# A nanobody at a helix and neighboring strands of HicB

A leucine projects from a helix of the target, a HicB family protein from an Actinomycetes toxin-antitoxin system, and the first two binding loops of a nanobody, CDR1 and CDR2, gather around it. Every structure and outcome described here is a prediction, and none rests on a binding measurement.

Target sequence: MSKTYTVSITRDGKWWMIAVPELDALTQARRIDDVATAAKELIALETGVSLADVEIEQHIELEPGGEDLAARVADIKAQRARLSEEEARVKASTEAFAKQLAGAHVPVRDIGSLLGVTFQRASQLVNN

Starting nanobody: DVQLVESGGGLVQAGGSLRLSCAASGFTDNKKSWYWGRQAPGKGREWVSGISWNGNQTAYASSVKGRFTISRDNAKNTLYLQMNNLKPEDTALYYCARGPVLRPGDGYWGQGTQVTVSS

A model of the two together, with the target as the first chain:
């Protein structure tokens, strides 16, 4: 059963400072993308637990006592994912409608006008 | 007396190699992680590499990964850092520690060995 370590991440100059309070351990990374790896490696070194079994919970604060930014980042990512799914759904409906219109012998130029796209785009949708 | 003594530093041209040693004495417990840190003139301390007590796990700062190799010989109480493909930005005082390399005074620290990489 793996243990989850709390990792406190703060900004200090050009560095992301990475603290593991339970272990009284501290490291750093230049890039945010490297922080999780650096934290897990530090914990593995200090505890002897296999790197693959190390779990962490990150708390990112730009100011002491400030808002934990991890939840805000996750929310923004979720919103972007929902937008991407909606865009895919609209694209699929548009393609289906363009093909339906072409099957009814609507000229491609009129399909473009009905869908609000260029003639070239309408042709792509019909021939896809 | 607990003591850590680094050696193996020197002047080397870019692309060259050096092997650092850290000899430990006076310790009664070898079941501790060992670390290399470095500090360039006018800059803060930098965490470089670490190795677990039994040598089975190692970690490296992204700036040195693939070029540096940490190892230890527990029978000789000695820590090593093999540094290959050295760059001018590797120029620093290199020190070993049994404790946090970024928080001086909270562990046992060596005096360091100077590495200077010329272009």
């Amino acid at each position: 059963m793996s243990k989850t370590y709390t990792v406190s991440i703060t900004r200090d100059g050009k560095w992301w400072m990475i603290a593991v309070p339970e272990l009284d351990a501290l490291t750093q990374a230049r890039r945010i993308d490297d922080v999780a790896t650096a934290a897990k490696e530090l914990i593995a070194l200090e505890t002897g637990v296999s790197l693959a079994d190390v779990e962490i919970e990150q708390h990112i604060e730009l100011e002491p006592g400030g808002e934990d930014l991890a939840a805000r980042v996750a929310d923004i990512k979720a919103q972007r994912a929902r937008l991407s799914e909606e865009e895919a759904r609209v694209k699929a409906s548009t393609e289906a409608f363009a093909k339906q219109l072409a099957g009814a012998h609507v000229p491609v130029r009129d399909i473009g006008s009905l869908l609000g796209v260029t003639f070239q785009r309408a042709s792509q949708l019909v021939n896809n | 007396d607990v003591q850590l003594v680094e050696s193996g530093g020197g002047l080397v041209q870019a692309g060259g190699s050096l092997r650092l040693s850290c000899a430990a004495s006076g310790f009664t417990d070898n079941k501790k992680s060992w670390y290399w840190g470095r500090q360039a003139p006018g800059k803060g301390r930098e965490w470089v590499s670490g190795i677990s007590w039994n040598g089975n796990q190692t970690a490296y700062a992204s700036s040195v990964k693939g070029r540096f190799t940490i190892s230890r010989d527990n029978a000789k109480n000695t820590l090593y850092l093999q540094m290959n493909n050295l760059k001018p930005e590797d120029t620093a005082l290199y020190y070993c520690a049994r404790g946090p390399v970024l928080r001086p005074g909270d562990g046992y620290w060596g005096q360091g060995t100077q590495v200077t990489v010329s272009s």

That leucine is L45. In the starting design, binder S52 and A59 rest against it, and binder S33 hydrogen bonds to its backbone. Binder Y35 meets the same helix, while Q57 reaches the target loop beyond it. The nanobody's CDR3 and part of its framework face the neighboring strands, including target D24 to Q28. All substitutions are in the binder, and each mutant is built from and compared with the best design so far.

## The rim near target D24

With D106->H in CDR3, predicted affinity rises. The aspartate has no lasting contact with the target, and the histidine only grazes target D24. Removing a negative charge near that carboxylate may ease repulsion, although so light a contact leaves the cause uncertain. The gain comes despite the loss of a salt bridge between binder K65 and target E41, and H106 is carried forward.

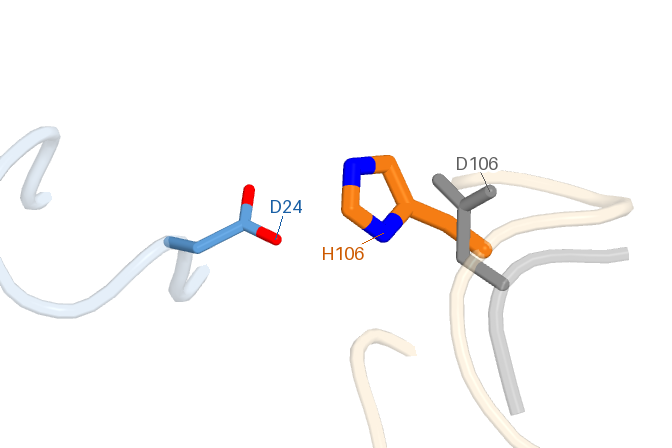
D106->H is shown beside target D24, with the old side chain gray, the new one orange and the target's residues blue. Throughout, dashed lines are the polar contacts of just the one model drawn; the discussion ignores those that don't recur across predictions.

## The helix, its loop and the adjacent strand

The CDR2 mutant Q57->S + A59->H is predicted to bind far more weakly. In the best design so far, Q57 lies against target A44 and hydrogen bonds to the backbone of target V49 and L51, while A59 sits against target E41. The mutant has no reliably modelled binding position. Serine may be too short to reach the loop and histidine too large to fit beside the helix, but their effects cannot be separated here.

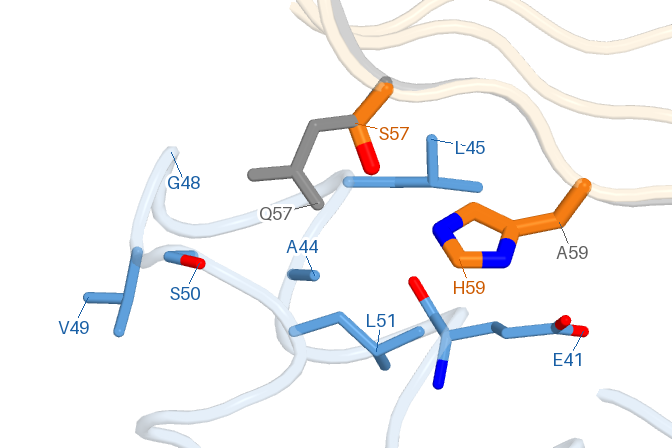
Q57->S + A59->H is laid onto the earlier design's pose near target E41, A44, V49 and L51.

L102->N in CDR3 is strongly disfavored by the calculation. The leucine spreads across target M17, L26, T27 and Q28, and with asparagine in its place no convincing complex emerges. The two side chains are similar in size, which points to polarity as the cause: an amide is costly to strip of water and makes a poor cover for methionine and leucine.

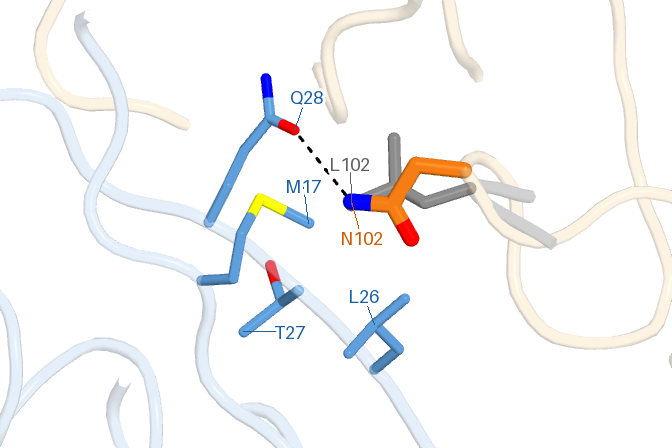
L102->N is shown against target M17, L26, T27 and Q28.

Predicted affinity falls steeply with A59->I. The alanine methyl group fits against target E41, whereas the isoleucine mutant cannot be placed with confidence. CDR2 probably approaches the helix too closely to admit a larger, branched side chain, a reading that also fits the earlier mutant containing H59.

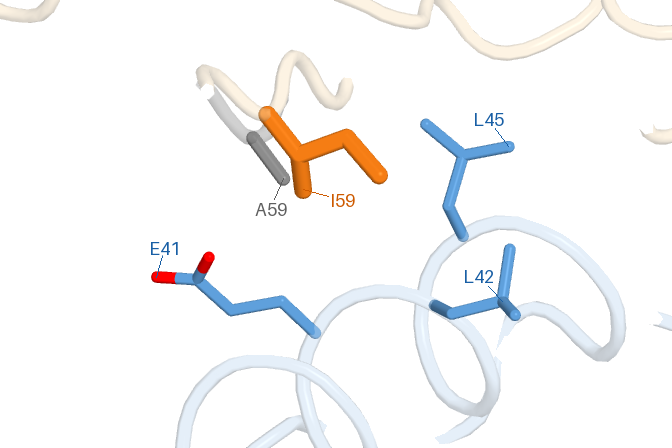
A59->I is shown beside target E41, L42 and L45.

Y35->M in CDR1 is predicted to destabilize the complex greatly. The tyrosine lies against target L42 and E46 and also hydrogen bonds to that glutamate. With methionine, the arrangement of the partners becomes uncertain. Methionine offers a nonpolar surface but has neither a rigid ring nor a hydroxyl, so hydrophobicity alone seems insufficient here.

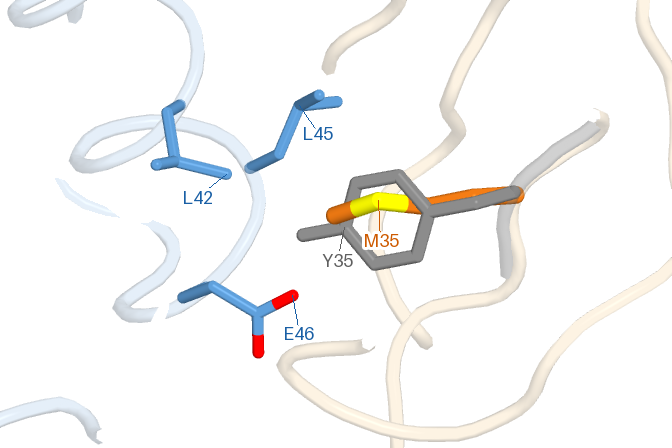
Y35->M is shown with target L42, L45 and E46.

For Q57->N + L102->I, the predicted effect is large and negative. Asparagine, one methylene shorter than glutamine, gives up the hydrogen bonds to target V49 and L51, bonding instead to the backbone of target A44 and leaning on L45. Isoleucine keeps contact with target L26 but loses M17, T27 and Q28, and binder W47 also parts from target T27.

Both substitutions preserve chemical class, which suggests that reach and branching matter as well as polarity. How the penalty divides between them is unknown.

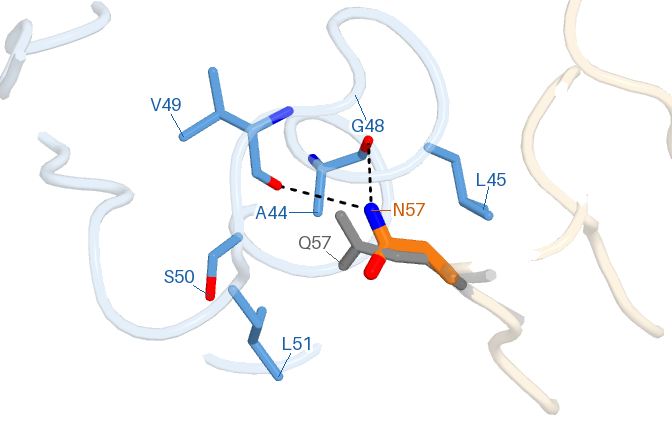
Q57->N is shown among target A44, L45, G48, V49, S50 and L51.

## The surface around target L45

S52->M in CDR2 makes predicted affinity fall sharply. The small serine lies directly against target L45, and the methionine mutant yields no dependable model of the complex. A protruding leucine needs a recess in its partner, and a longer side chain may fill that recess.

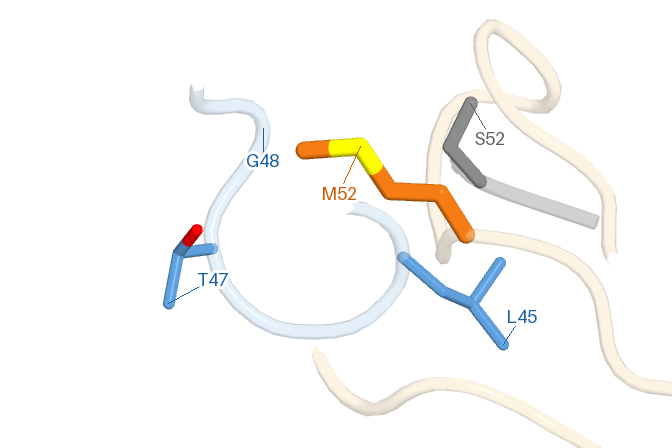
S52->M is shown near target L45, T47 and G48.

At the same position, S52->W is predicted to bind much more weakly. No well-defined arrangement replaces the serine's contact with target L45. Since a flexible chain and a rigid ring system both fare badly, though either could suit leucine chemically, lack of room is the likeliest explanation.

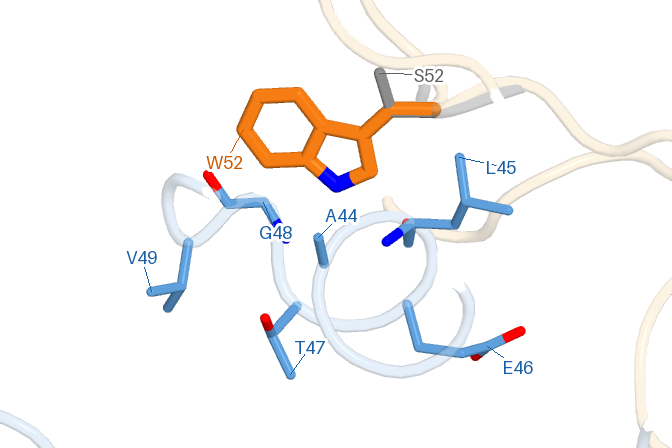
S52->W is superimposed on the earlier design's pose beside target A44 through V49.

The calculation heavily disfavors Y35->N + G50->M. This mutant removes the ring that meets target L42 and E46, adds a side chain where CDR2's G50 only brushes target L45, and leaves the binding position unresolved. Losing the tyrosine could be enough, given the result for Y35->M, so little can be concluded about M50 itself.

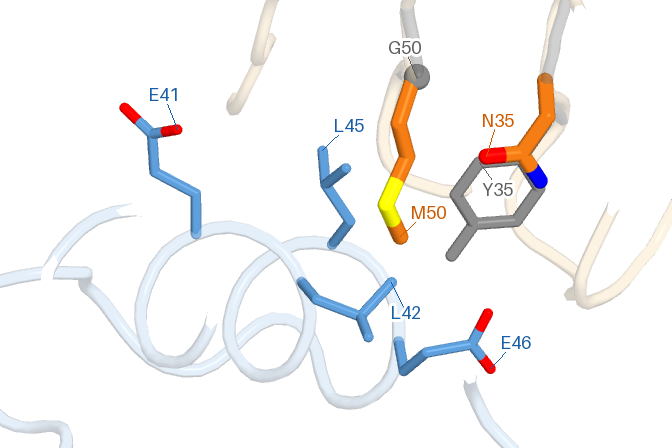
Y35->N + G50->M is laid onto the earlier design's pose with target E41, L42, L45 and E46.

## Target D24 and L26 beside the helix

G50->R + R103->F is predicted to destabilize the complex severely. In the best design so far, R103 of CDR3 forms a salt bridge with target D24 and lies along target L26, while G50 skims target L45. The mutant has no trustworthy placement. Phenylalanine could in principle cover the leucine but cannot pair with the aspartate, and arginine at position 50 may crowd the helix. Either substitution could be responsible.

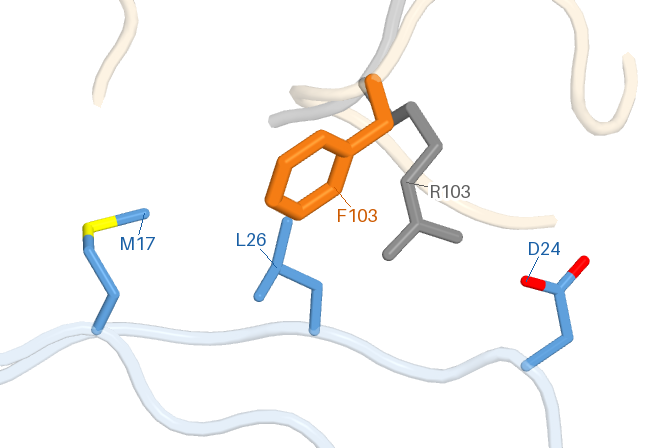
R103->F is overlaid on the earlier design's pose near target M17, D24 and L26.

R103->G alone has a strongly negative predicted effect. Glycine removes both the charge that pairs with target D24 and the carbon chain that covers target L26, and no clear binding mode remains. It may also loosen CDR3. The arginine thus appears important in its own right, although charge, packing and loop stiffness are not distinguished.

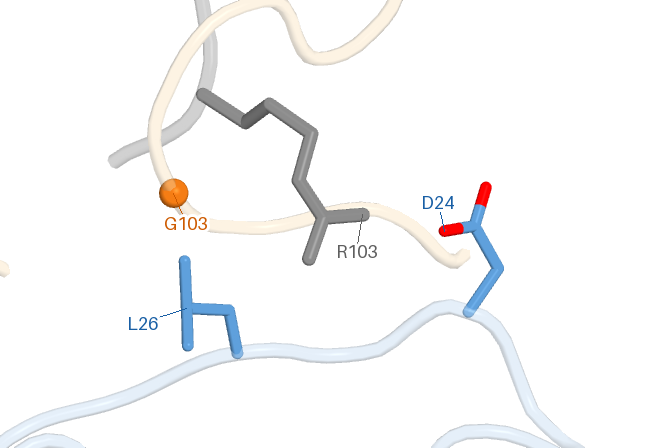
R103->G is laid onto the earlier design's pose beside target D24 and L26.

## The helix tip and the loop beyond it

The CDR1 mutant S33->A is predicted to bind more tightly. In the best design so far, the serine hydrogen bonds to target E46, and alanine trades this bond for packing against target L45 and E46. A plausible reason is that the hydroxyl gains too little from its bond to repay the loss of water, whereas a methyl group suits the neighboring leucine. A33 is carried forward alongside H106, even though binder Q57 loses its contact with target A44.

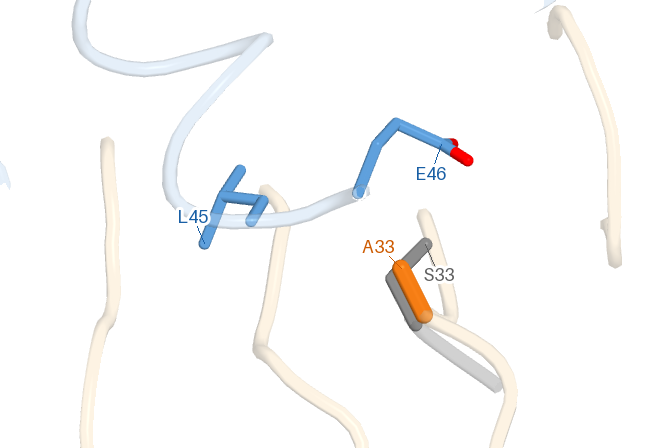
S33->A is shown next to target L45 and E46.

With G50->R by itself, predicted affinity falls a long way. Glycine makes only glancing contact with target L45, yet the arginine mutant finds no reliable fit. The value of glycine is probably the space it leaves, which agrees with both earlier mutants that put a large side chain here.

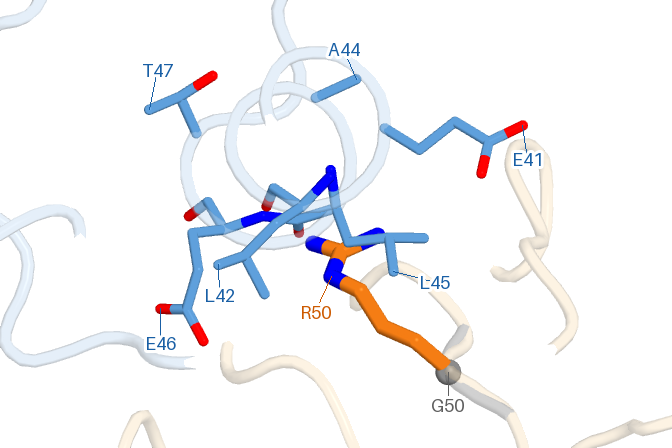
G50->R is superimposed on the earlier design's pose near target E41, L42, L45 and E46.

Q57->H leaves predicted affinity essentially unchanged. Glutamine hydrogen bonds to the backbone of target V49 and L51. Histidine bonds to that of target G48 and V49 and settles against A44, L45, G48 and S50, while binder Y35 loses its packing against target E46.

Histidine still reaches the loop backbone, as the earlier asparagine does not, which may explain why it is tolerated. Its broader contact brings no clear advantage, and Q57 stays.

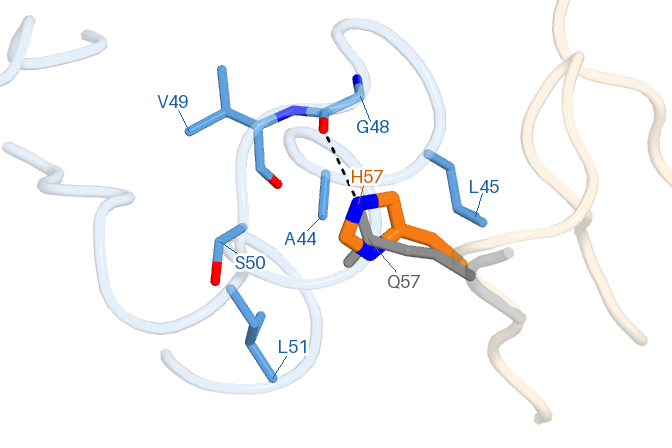
Q57->H is shown with target A44, L45, G48, V49, S50 and L51.

## The strand from target D24 to L26

W34->M + P100->D is favored by the calculation. Neither tryptophan nor methionine at CDR1 position 34 makes a persistent contact with the target. In CDR3, the proline lightly touches target D24 and L26, and the aspartate does the same while also brushing A25. Binder A33 loses its contact with target E46.

These contacts do not explain the gain, and neither substitution can be credited alone. The new aspartate also cautions against assuming that every acid near target D24 is harmful. Both substitutions are kept.

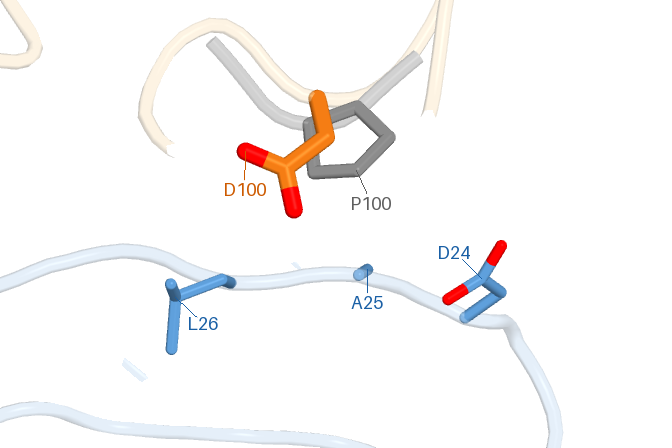
P100->D is shown beside target D24, A25 and L26.

## The interface as a whole

The best design overall carries S33->A + W34->M + P100->D + D106->H. It is predicted to bind far more tightly than the starting nanobody, and its interface is modelled with confidence.

Final nanobody: DVQLVESGGGLVQAGGSLRLSCAASGFTDNKKAMYWGRQAPGKGREWVSGISWNGNQTAYASSVKGRFTISRDNAKNTLYLQMNNLKPEDTALYYCARGDVLRPGHGYWGQGTQVTVSS

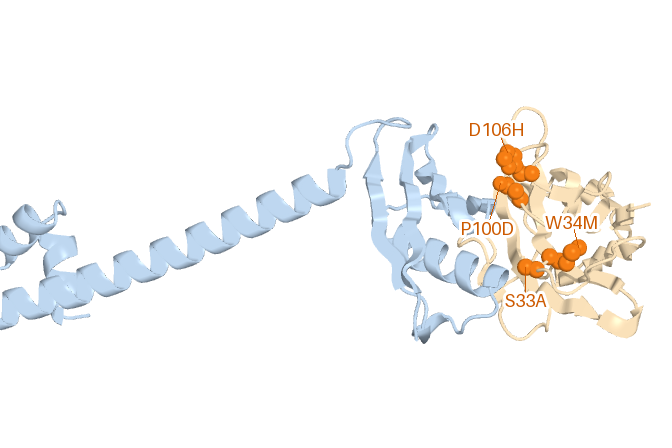
The whole final complex is shown with the target pale blue, the binder pale orange and the side chains that differ from the start as orange spheres.

Along the target helix, the predictions favor small binder residues: A33, G50 and S52 around target L45, and A59 against target E41. Beside them, binder Y35 supplies an aromatic ring for target L42 and a hydrogen bond to target E46. Binder position 57 suits a polar side chain able to reach the loop backbone, with glutamine and histidine about equal.

On the strands, the predictions favor leucine at binder position 102 across target L26 to Q28, and arginine at 103 to pair with target D24 and cover L26. Histidine is preferred to aspartate at 106, and in the final model it too hydrogen bonds to target D24. The framework adds contacts that no mutant tests: binder E46 lies against target W15, and binder W47 meets target T27, Q28 and L45.

The predictions argue against adding bulk at binder positions 50, 52 and 59, making 102 polar, or giving up Y35 or R103. They favor a binder that leaves room for the target's helix and places its longer side chains around it, each matched to its partner in reach and chemistry.